User: The target is Alpha N-terminal protein methyltransferase 1.

Target sequence: MHAEVSSTQTEEFYNNAVSYWSEVPATIDGMLGGFGHISETDIRSSRMLLKQLFHSKVPPGREYALDCGAGIGRISKFLLTNLFNKVDMVEQNSCFLQAAKSYLGPSIVESKIGQMFSEGLQTFEPELGKYDVIWVQWVLGHLTDDDFVKFFKSCQKGLKPNGVIVAKENITSSDDIEVDEKDSSVTRPLSLLKLLFEKANLDCYRLVKQINFPKGLYTVYMFVLKPKKSTDGSDSLNKSNTPEDAKNAEN

Starting minibinder: MISDEKMNKYLAEAIQLLYAIYGDDDYDDASLISMFLDYIEDFPGDPEERFEELIQELKEQKENQQ

Backbone model:
Amino acid sequence: MHAEVSSTQTEEFYNNAVSYWSEVPATIDGMLGGFGHISETDIRSSRMLLKQLFHSKVPPGREYALDCGAGIGRISKFLLTNLFNKVDMVEQNSCFLQAAKSYLGPSIVESKIGQMFSEGLQTFEPELGKYDVIWVQWVLGHLTDDDFVKFFKSCQKGLKPNGVIVAKENITSSDDIEVDEKDSSVTRPLSLLKLLFEKANLDCYRLVKQINFPKGLYTVYMFVLKPKKSTDGSDSLNKSNTPEDAKNAEN
Amino acid sequence: MISDEKMNKYLAEAIQLLYAIYGDDDYDDASLISMFLDYIEDFPGDPEERFEELIQELKEQKENQQ
């Protein structure tokens, strides 16, 4: 069904989203499309997920997180800065990042916020090996399937050892994609999200349904994603089987 | 103030629920006890209300996982 998308159609898709968000107030309610009242329930479930990960046998670290599609910093303020020593933010709308400084407050900005990147996720590349957790919430509908996969491949490179990516997203109730022409986004079925993560060579270690949201909202899942061991780990080890040769060559 | 007996009942129930939700590959009893105690910080009310609400949320999580 999804034939090739032209570069012009891709540019229109992203430009329309920029136009839509330029008209949205820099408020929690604006970030949440009029559903600001769900923020506490959303954050509690997200915090419980991260706490669950911190208590596993091989937990992620707590030094550095990345907030992708950060808006005015709701998730950074109420979730990430409480659990990590430093948080970077990436948000395409520079006005939202400017508003984030007031929203977060000077104490959090000075002590907990590292870099604020004004960039779309379709072009963003995380610094290599920097993050214990990369948090991606309610922004993936603005990426084409190809840029979705590219973004998650880049995110894997940004992870520290034992680091994870958490994606929190709406899913459709059917196997169909639902397009929102107004904000230039898509809502994907669960099967497609799993396929795209697989194409990005990510293992879905945990899949957790958001509970206690009001009726009428899309079903929301949290995906805890880890880099797959090399899909042919034994074969990758075979490719790297020259350490003895390198050692002998240098002697 | 929660009696020791009631606390033990909450802990036992929480541990069973957490094993049911997450399995035992990544967790042992000590880590699940620590997780449960870490979770109760997120719930309002006096200690007993916190435990009861957390237990109820874990039951709902178990019921809604696919």
């Amino acid at each position: 069904m999804h034939a090739e998308v032209s570069s012009t159609q891709t540019e229109e898709f992203y430009n329309n989203a920029v136009s839509y968000w330029s008209e949205v107030p820099a408020t929690i309610d604006g970030m949440l499309g009029g559903f600001g009242h769900i923020s506490e329930t959303d954050i509690r479930s997200s915090r419980m997920l991260l706490k669950q990960l911190f208590h596993s046998k091989v937990p992620p670290g707590r030094e550095y997180a990345l907030d992708c599609g950060a808006g005015i910093g709701r998730i950074s303020k109420f979730l990430l800065t409480n659990l990590f020593n430093k948080v970077d933010m990436v948000e395409q709308n520079s006005c939202f990042l400017q508003a984030a400084k007031s929203y977060l407050g000077p104490s959090i900005v000075e002590s907990k916020i590292g870099q604020m990147f004004s960039e779309g996720l379709q072009t963003f590349e995380p610094e290599l090996g920097k993050y214990d957790v990369i948090w991606v919430q309610w922004v993936l509908g603005h990426l084409t399937d190809d840029d979705f996969v590219k973004f998650f491949k880049s995110c894997q490179k940004g992870l520290k050892p034992n680091g994870v990516i958490v994606a929190k997203e709406n899913i459709t109730s059917s196997d169909d994609i639902e397009v929102d022409e107004k904000d230039s986004s898509v809502t994907r079925p669960l099967s497609l999200l799993k396929l795209l993560f697989e194409k990005a060579n990510l293992d879905c270690y945990r899949l957790v349904k958001q509970i206690n949201f009001p009726k009428g909202l899309y079903t929301v899942y949290m995906f805890v994603l880890k880099p797959k061991k090399s899909t042919d780990g034994s074969d990758s080890l075979n490719k790297s089987n020259t350490p003895e040769d390198a050692k002998n060559a240098e002697n | 103030m929660i009696s020791d007996e009631k606390m033990n009942k909450y802990l036992a129930e929480a541990i069973q629920l957490l094993y049911a939700i997450y399995g035992d590959d990544d967790y042992d009893d000590a880590s699940l006890i620590s997780m449960f105690l870490d979770y109760i910080e997120d719930f309002p009310g006096d200690p007993e209300e916190r435990f009861e609400e957390l237990i109820q949320e874990l039951k709902e999580q178990k019921e809604n996982q696919q």

All effects on binding are predictions from computer-generated structures, so neither structures nor outcomes are measured.

What does Y22Q + D26Y do to the binder?

Model: The pair is predicted to weaken binding. In the binder's first helix, Q22 still reaches target R206 but loses the tyrosine's packing against Q52. In the following loop, D26 holds target K57 backbone to backbone, hydrogen-bonds to Y205 and forms a salt bridge with R206. Y26 instead leans on target H55 and S56 and hydrogen-bonds to R206. The binder shifts, and its Y27 loses its hydrogen bonds to target Q52. The starting design stays.

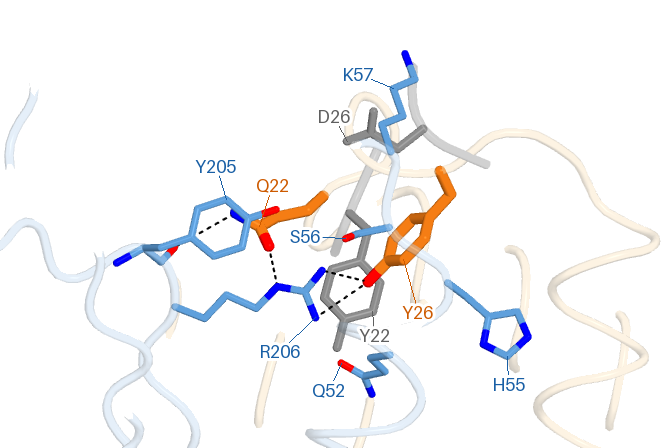
Y22Q + D26Y near target Q52, K57, Y205 and R206, with the old binder overlaid on the new pose, old side chains gray, new ones orange and target residues blue. These views use one predicted model apiece and draw its polar contacts as dashes; the text follows the consensus of the predictions, so the two can differ.

User: What about M35L + Q61M?

Model: This design is predicted to strengthen binding and becomes the best design so far. In the second helix, L35 keeps methionine's packing against target Q52 and H55 and adds K51, so a compact, branched side chain may fit better there. In the third helix, M61 only grazes target M48 and I211, much as glutamine grazes V208 and I211. Both mutations carry forward, with their separate effects unknown.

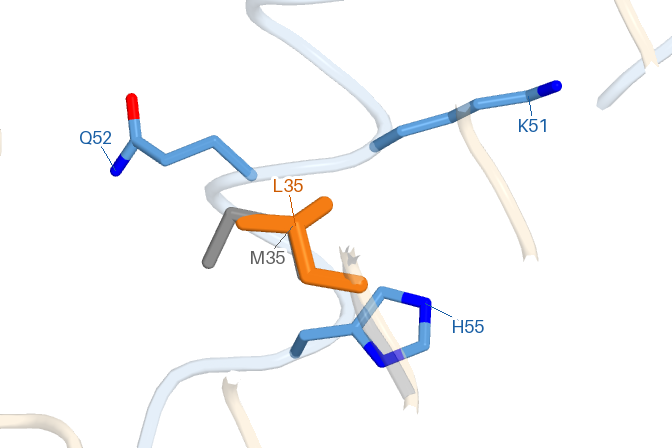
M35L beside target K51, Q52 and H55.

User: How does D26L + D42S compare with that?

Model: It is predicted to weaken binding greatly and is dropped. L26 keeps the backbone hydrogen bond to target K57 but loses aspartate's hold on Y205 and R206. In the second helix, S42 gives up the salt bridges to target R47 and K51. Removing acidic groups from beside this basic surface probably explains the loss.

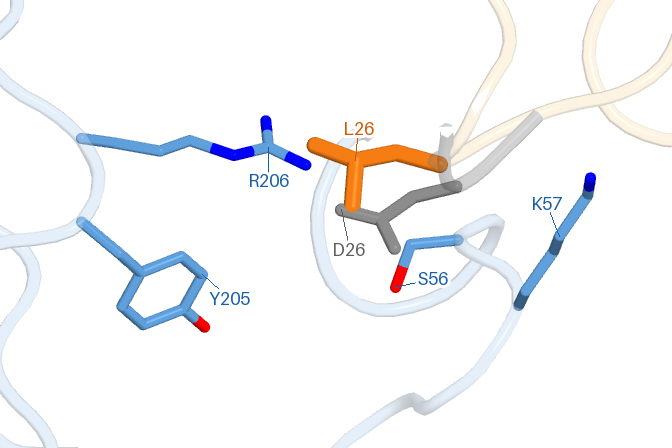
D26L near target S56, K57, Y205 and R206.

User: And S34L + F43Q?

Model: Predicted binding stays about the same, and neither is kept. Position 34, in the second helix, only brushes target H55 with either side chain. In the next loop, F43's packing against target R44 gives way to a faint contact with R47, suggesting that this packing is not essential.

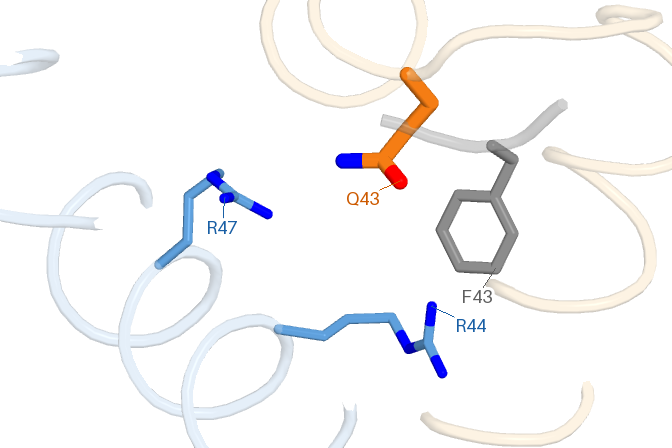
F43Q beside target R44 and R47.

User: What happens with L35F + K62L?

Model: Binding is predicted to weaken sharply, so both are discarded. F35 retains leucine's contacts with target K51, Q52 and H55 and adds M48, while binder Y39 loses its hydrogen bond to the backbone of that methionine. The ring may crowd its neighbors. Position 62 has no lasting target contact either way, but replacing its charge with a hydrophobic group could affect the binder itself.

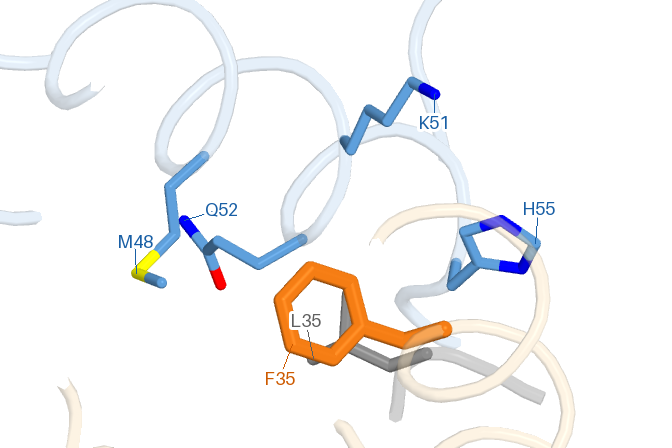
L35F among target M48, K51, Q52 and H55.

User: What does Y27T + D38T do?

Model: It is predicted to weaken binding severely and is not kept. In the loop, Y27 lies against target Q52, H55 and S56 and hydrogen-bonds to Q52. In the second helix, D38 forms a salt bridge with target K51 and a hydrogen bond with H55. Threonine offers neither the ring nor the charge, but the mutant cannot be placed reliably on the target, so its contacts are unknown.

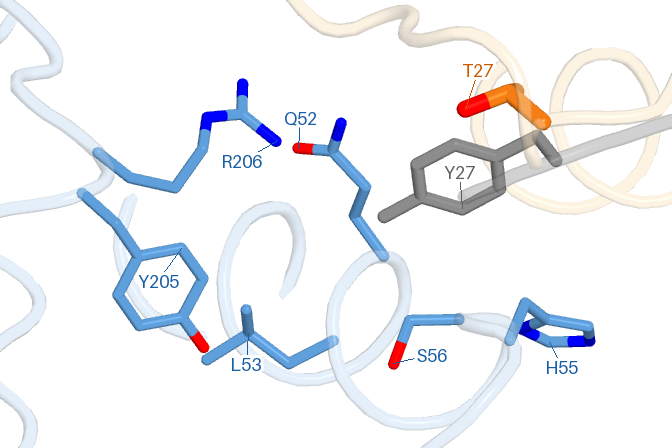
Y27T with target Q52, H55, S56 and R206.

User: And Y27T + L35Y?

Model: This too is predicted to weaken binding greatly, leaving the best design so far unchanged. T27 only skims target H55 and K57, losing the tyrosine's packing and hydrogen bonds. Y35 keeps leucine's partners and bonds to the backbone of target M48, while binder Y39 loses that bond and its contact with target K51. Too little bulk at 27 and too much at 35 may both contribute.

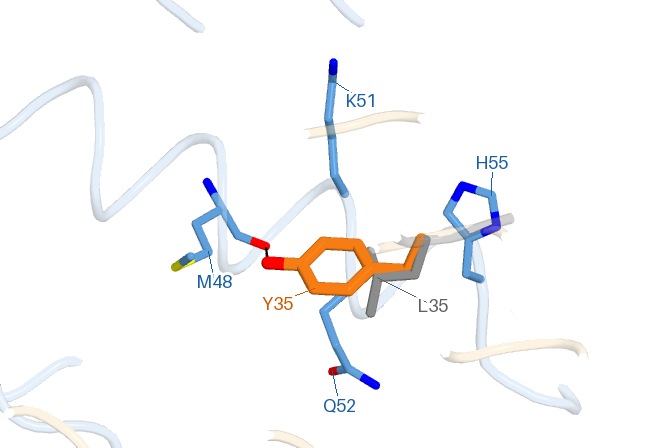
L35Y beside target M48, K51, Q52 and H55.

User: How does D25E fare?

Model: The mutation is predicted to strengthen binding, and it joins M35L + Q61M in the best design so far. This loop position makes a backbone hydrogen bond to target K57 before and after. Glutamate carries the same charge on a longer side chain, but the contacts do not explain the gain.

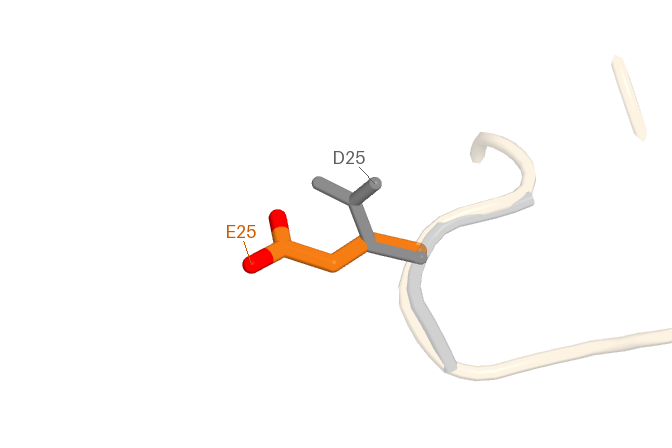
D25E, with no target residue near enough to draw.

User: What about M61K + Q65Y?

Model: Together they are predicted to weaken binding and are left behind. Like methionine, K61 makes only glancing contacts around target M48 and I211. Near the binder's end, Y65 hydrogen-bonds to target R206, whereas glutamine has no steady partner. Other contacts rearrange: binder D24 gains a salt bridge to target R206, while binder Y22 loses its backbone bond to it. Added polar contacts need not improve the whole interface.

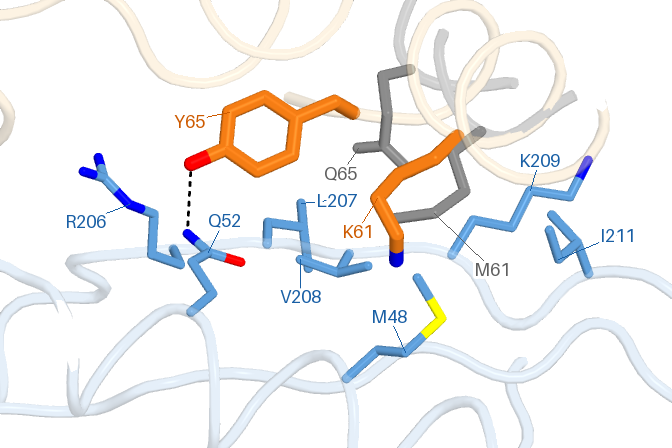
M61K + Q65Y near target M48, R206, V208 and I211.

User: And F43E?

Model: It is predicted to weaken binding, so F43 stays. Glutamate replaces the ring's packing against target R44 with a salt bridge, and binder E60 loses its hydrogen bond to target N212. The new charge pair may not repay the cost of shedding water and rearranging other contacts.

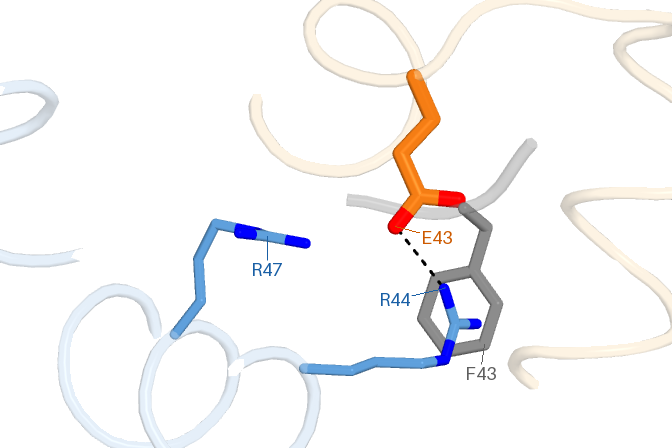
F43E beside target R44 and R47, with the old binder overlaid on the new pose.

User: What comes of I21T + Q65H?

Model: Binding is predicted to weaken, and neither mutation is retained. In the first helix, T21 loses isoleucine's light touch on target R206, while H65 gains only a faint contact with target L207. Binder Y22 loses its backbone bond to target R206, and binder E57 its salt bridge to target R44. With so little direct contact at either mutated site, the effect may be indirect.

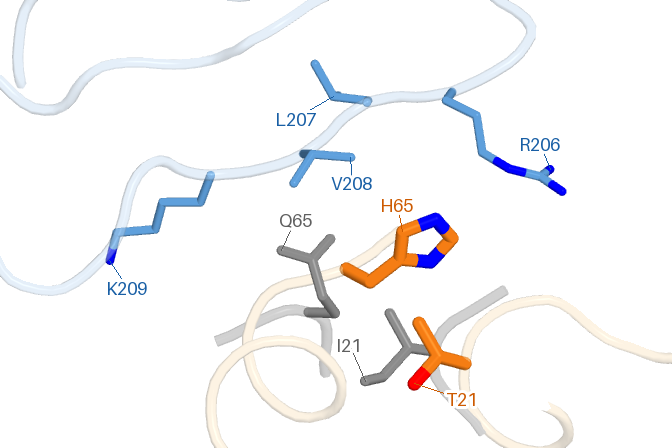
I21T + Q65H near target R206, L207, V208 and K209.

User: How about Y27R + Y39F?

Model: This design is predicted to weaken binding substantially and is set aside. R27 makes only loose contacts where tyrosine nestles against target Q52, H55 and S56, and it brings positive charge near target K57. In the second helix, F39 still rests on target M48 and K51 but lacks the hydroxyl that bonds to the M48 backbone. The larger contact loss points to Y27R, though the pair does not isolate it.

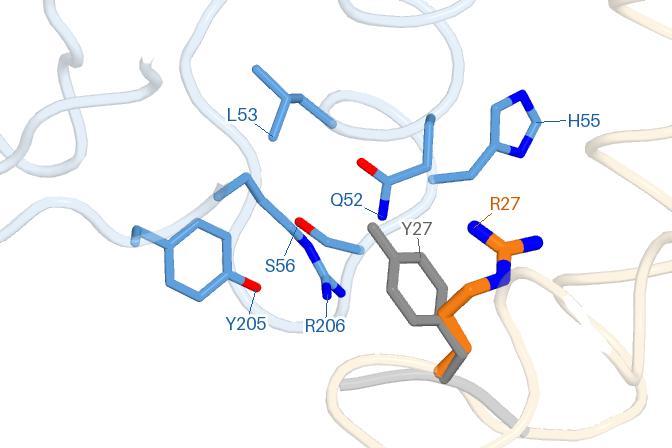
Y27R near target Q52, H55, S56 and R206.

User: What does Y22E + L35Y do?

Model: It is predicted to weaken binding by a wide margin, so neither carries forward. E22 trades packing against target Q52 for a hydrogen bond and forms a salt bridge with R206. Y35 reaches target M48 as well as leucine's partners, but nearby binder D38 loses its backbone bond to target K51 and its packing against H55. An aromatic ring at 35 again seems to disturb its neighbors.

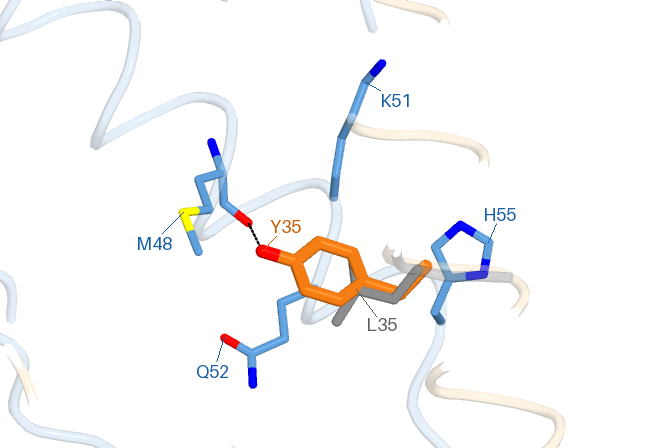
L35Y among target M48, K51, Q52 and H55.

User: And Y22V + Y39I?

Model: These mutations are predicted to strengthen binding, and both enter the best design so far. V22 keeps the packing against target Q52, and I39 that against target M48 and K51, although the hydrogen bonds from both positions disappear. Binder D28, S34 and F43 gain contacts with target K57, H55 and M48, respectively, while binder D26 loses its salt bridge to target R206. Smaller hydrophobic side chains may let the surfaces settle together better.

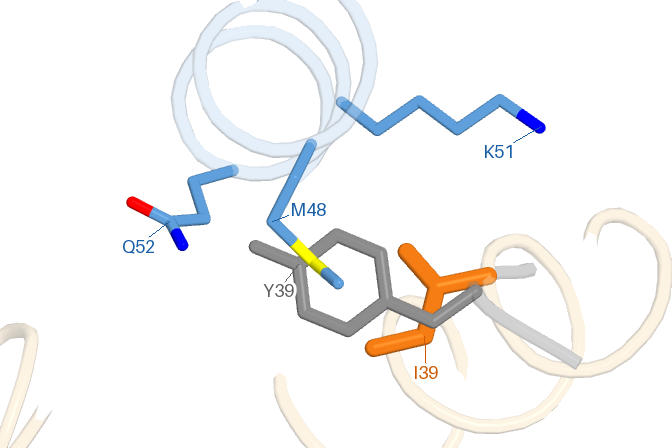
Y39I beside target M48, K51 and Q52.

User: What is the effect of E57D?

Model: Binding is predicted to change little, so E57 remains. In the third helix, glutamate only brushes target R44, M48 and I211, whereas the shorter aspartate sits against I211 and hydrogen-bonds to N212. Binder D28 and N64 lose their packing against target K57 and I211, respectively, which may offset the gains.

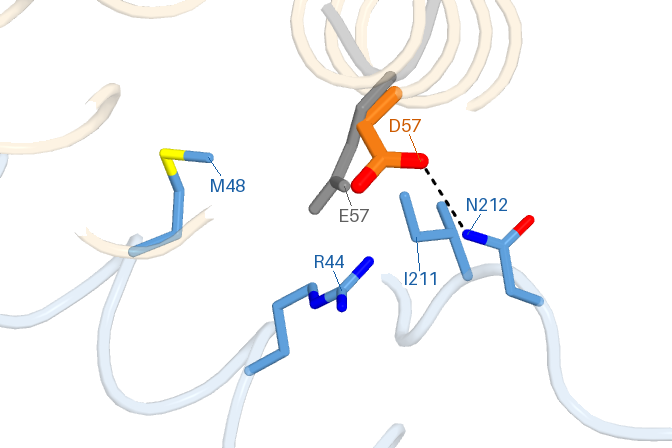
E57D near target R44, M48, I211 and N212.

User: What about L32A?

Model: It is predicted to weaken binding greatly, and L32 is kept. Neither side chain at this second-helix position makes steady contact with the target, so the interface offers no explanation. Leucine may support the binder's own fold in a way that the much smaller alanine cannot.

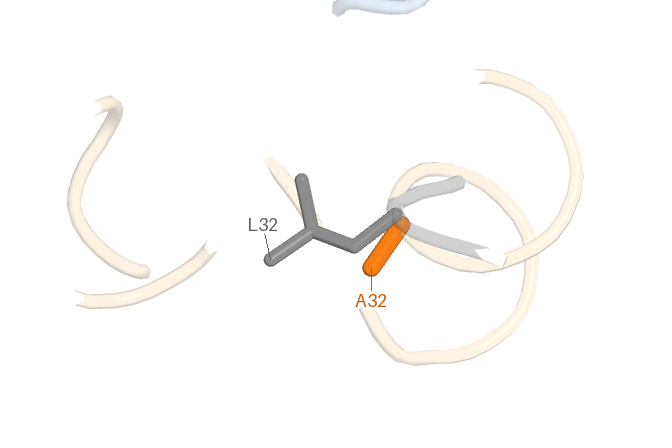
L32A, with no target residue close enough to show.

User: How does I39V fare?

Model: Predicted binding is essentially unchanged, and I39 stays. Valine is one carbon smaller but still meets target M48 and K51, although binder F43 loses its contact with that methionine. Either branched side chain appears to suit this patch.

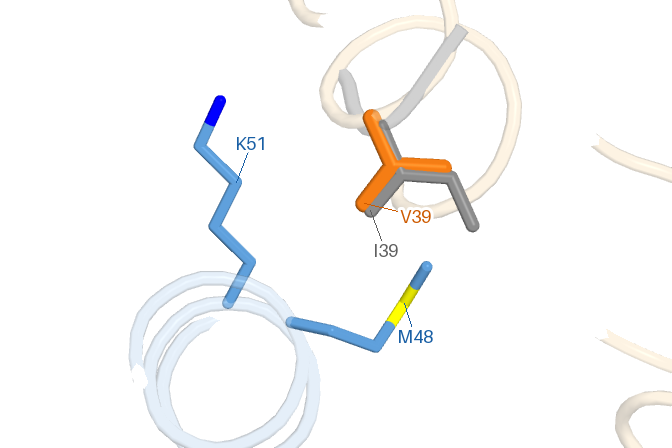
I39V beside target M48 and K51.

User: And L18F?

Model: It is predicted to leave binding about level and is not adopted. In the first helix, F18 reaches target Q52, where leucine has no steady contact. Binder V22 meanwhile moves from target Q52 to R206, so the ring seems mainly to take over an existing contact.

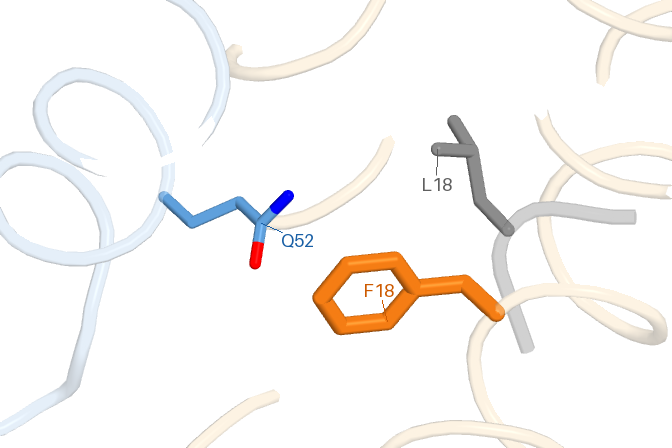
L18F beside target Q52.

User: Which design is best overall, and what does this target want from a binder?

Model: The best carries Y22V + D25E + M35L + Y39I + Q61M and is predicted to bind far more strongly than the start, with a confidently modelled interface.

Its sequence: MISDEKMNKYLAEAIQLLYAIVGDEDYDDASLISLFLDIIEDFPGDPEERFEELIQELKEMKENQQ

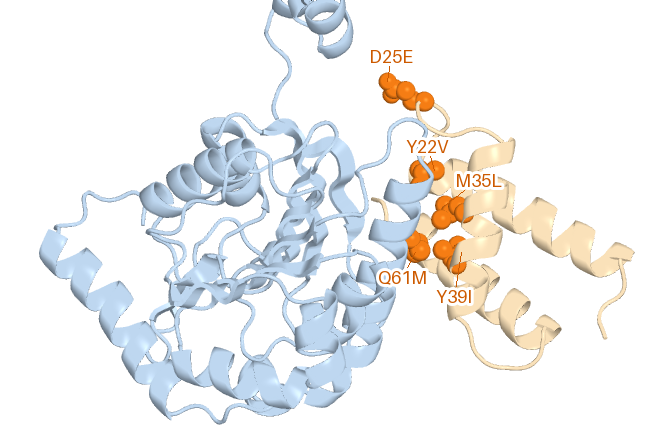
The final complex, with the target pale blue, the binder pale orange and side chains that differ from the start as orange spheres.

The predictions favor compact hydrophobic side chains against the target helix bearing M48, K51, Q52 and H55: leucine at binder position 35, isoleucine or valine at 39, and valine at 22. Binder F43 and M61 add packing around target M48, while the binder's acidic D38 and D42 pair with target K51. In the binder's loop, they favor glutamate at 25, aspartate at 26 to engage target Y205 and K57, and tyrosine at 27 to lie across target Q52, H55 and S56. Binder L32 matters despite making no steady target contact.

The predictions argue against alanine at 32 and glutamate at 43. They also disfavor aromatic rings at 35 and replacing D26, Y27, D38 or D42, although that evidence comes only from paired mutations. Overall, they favor a snug fit that preserves these anchors over simply adding hydrogen bonds or salt bridges.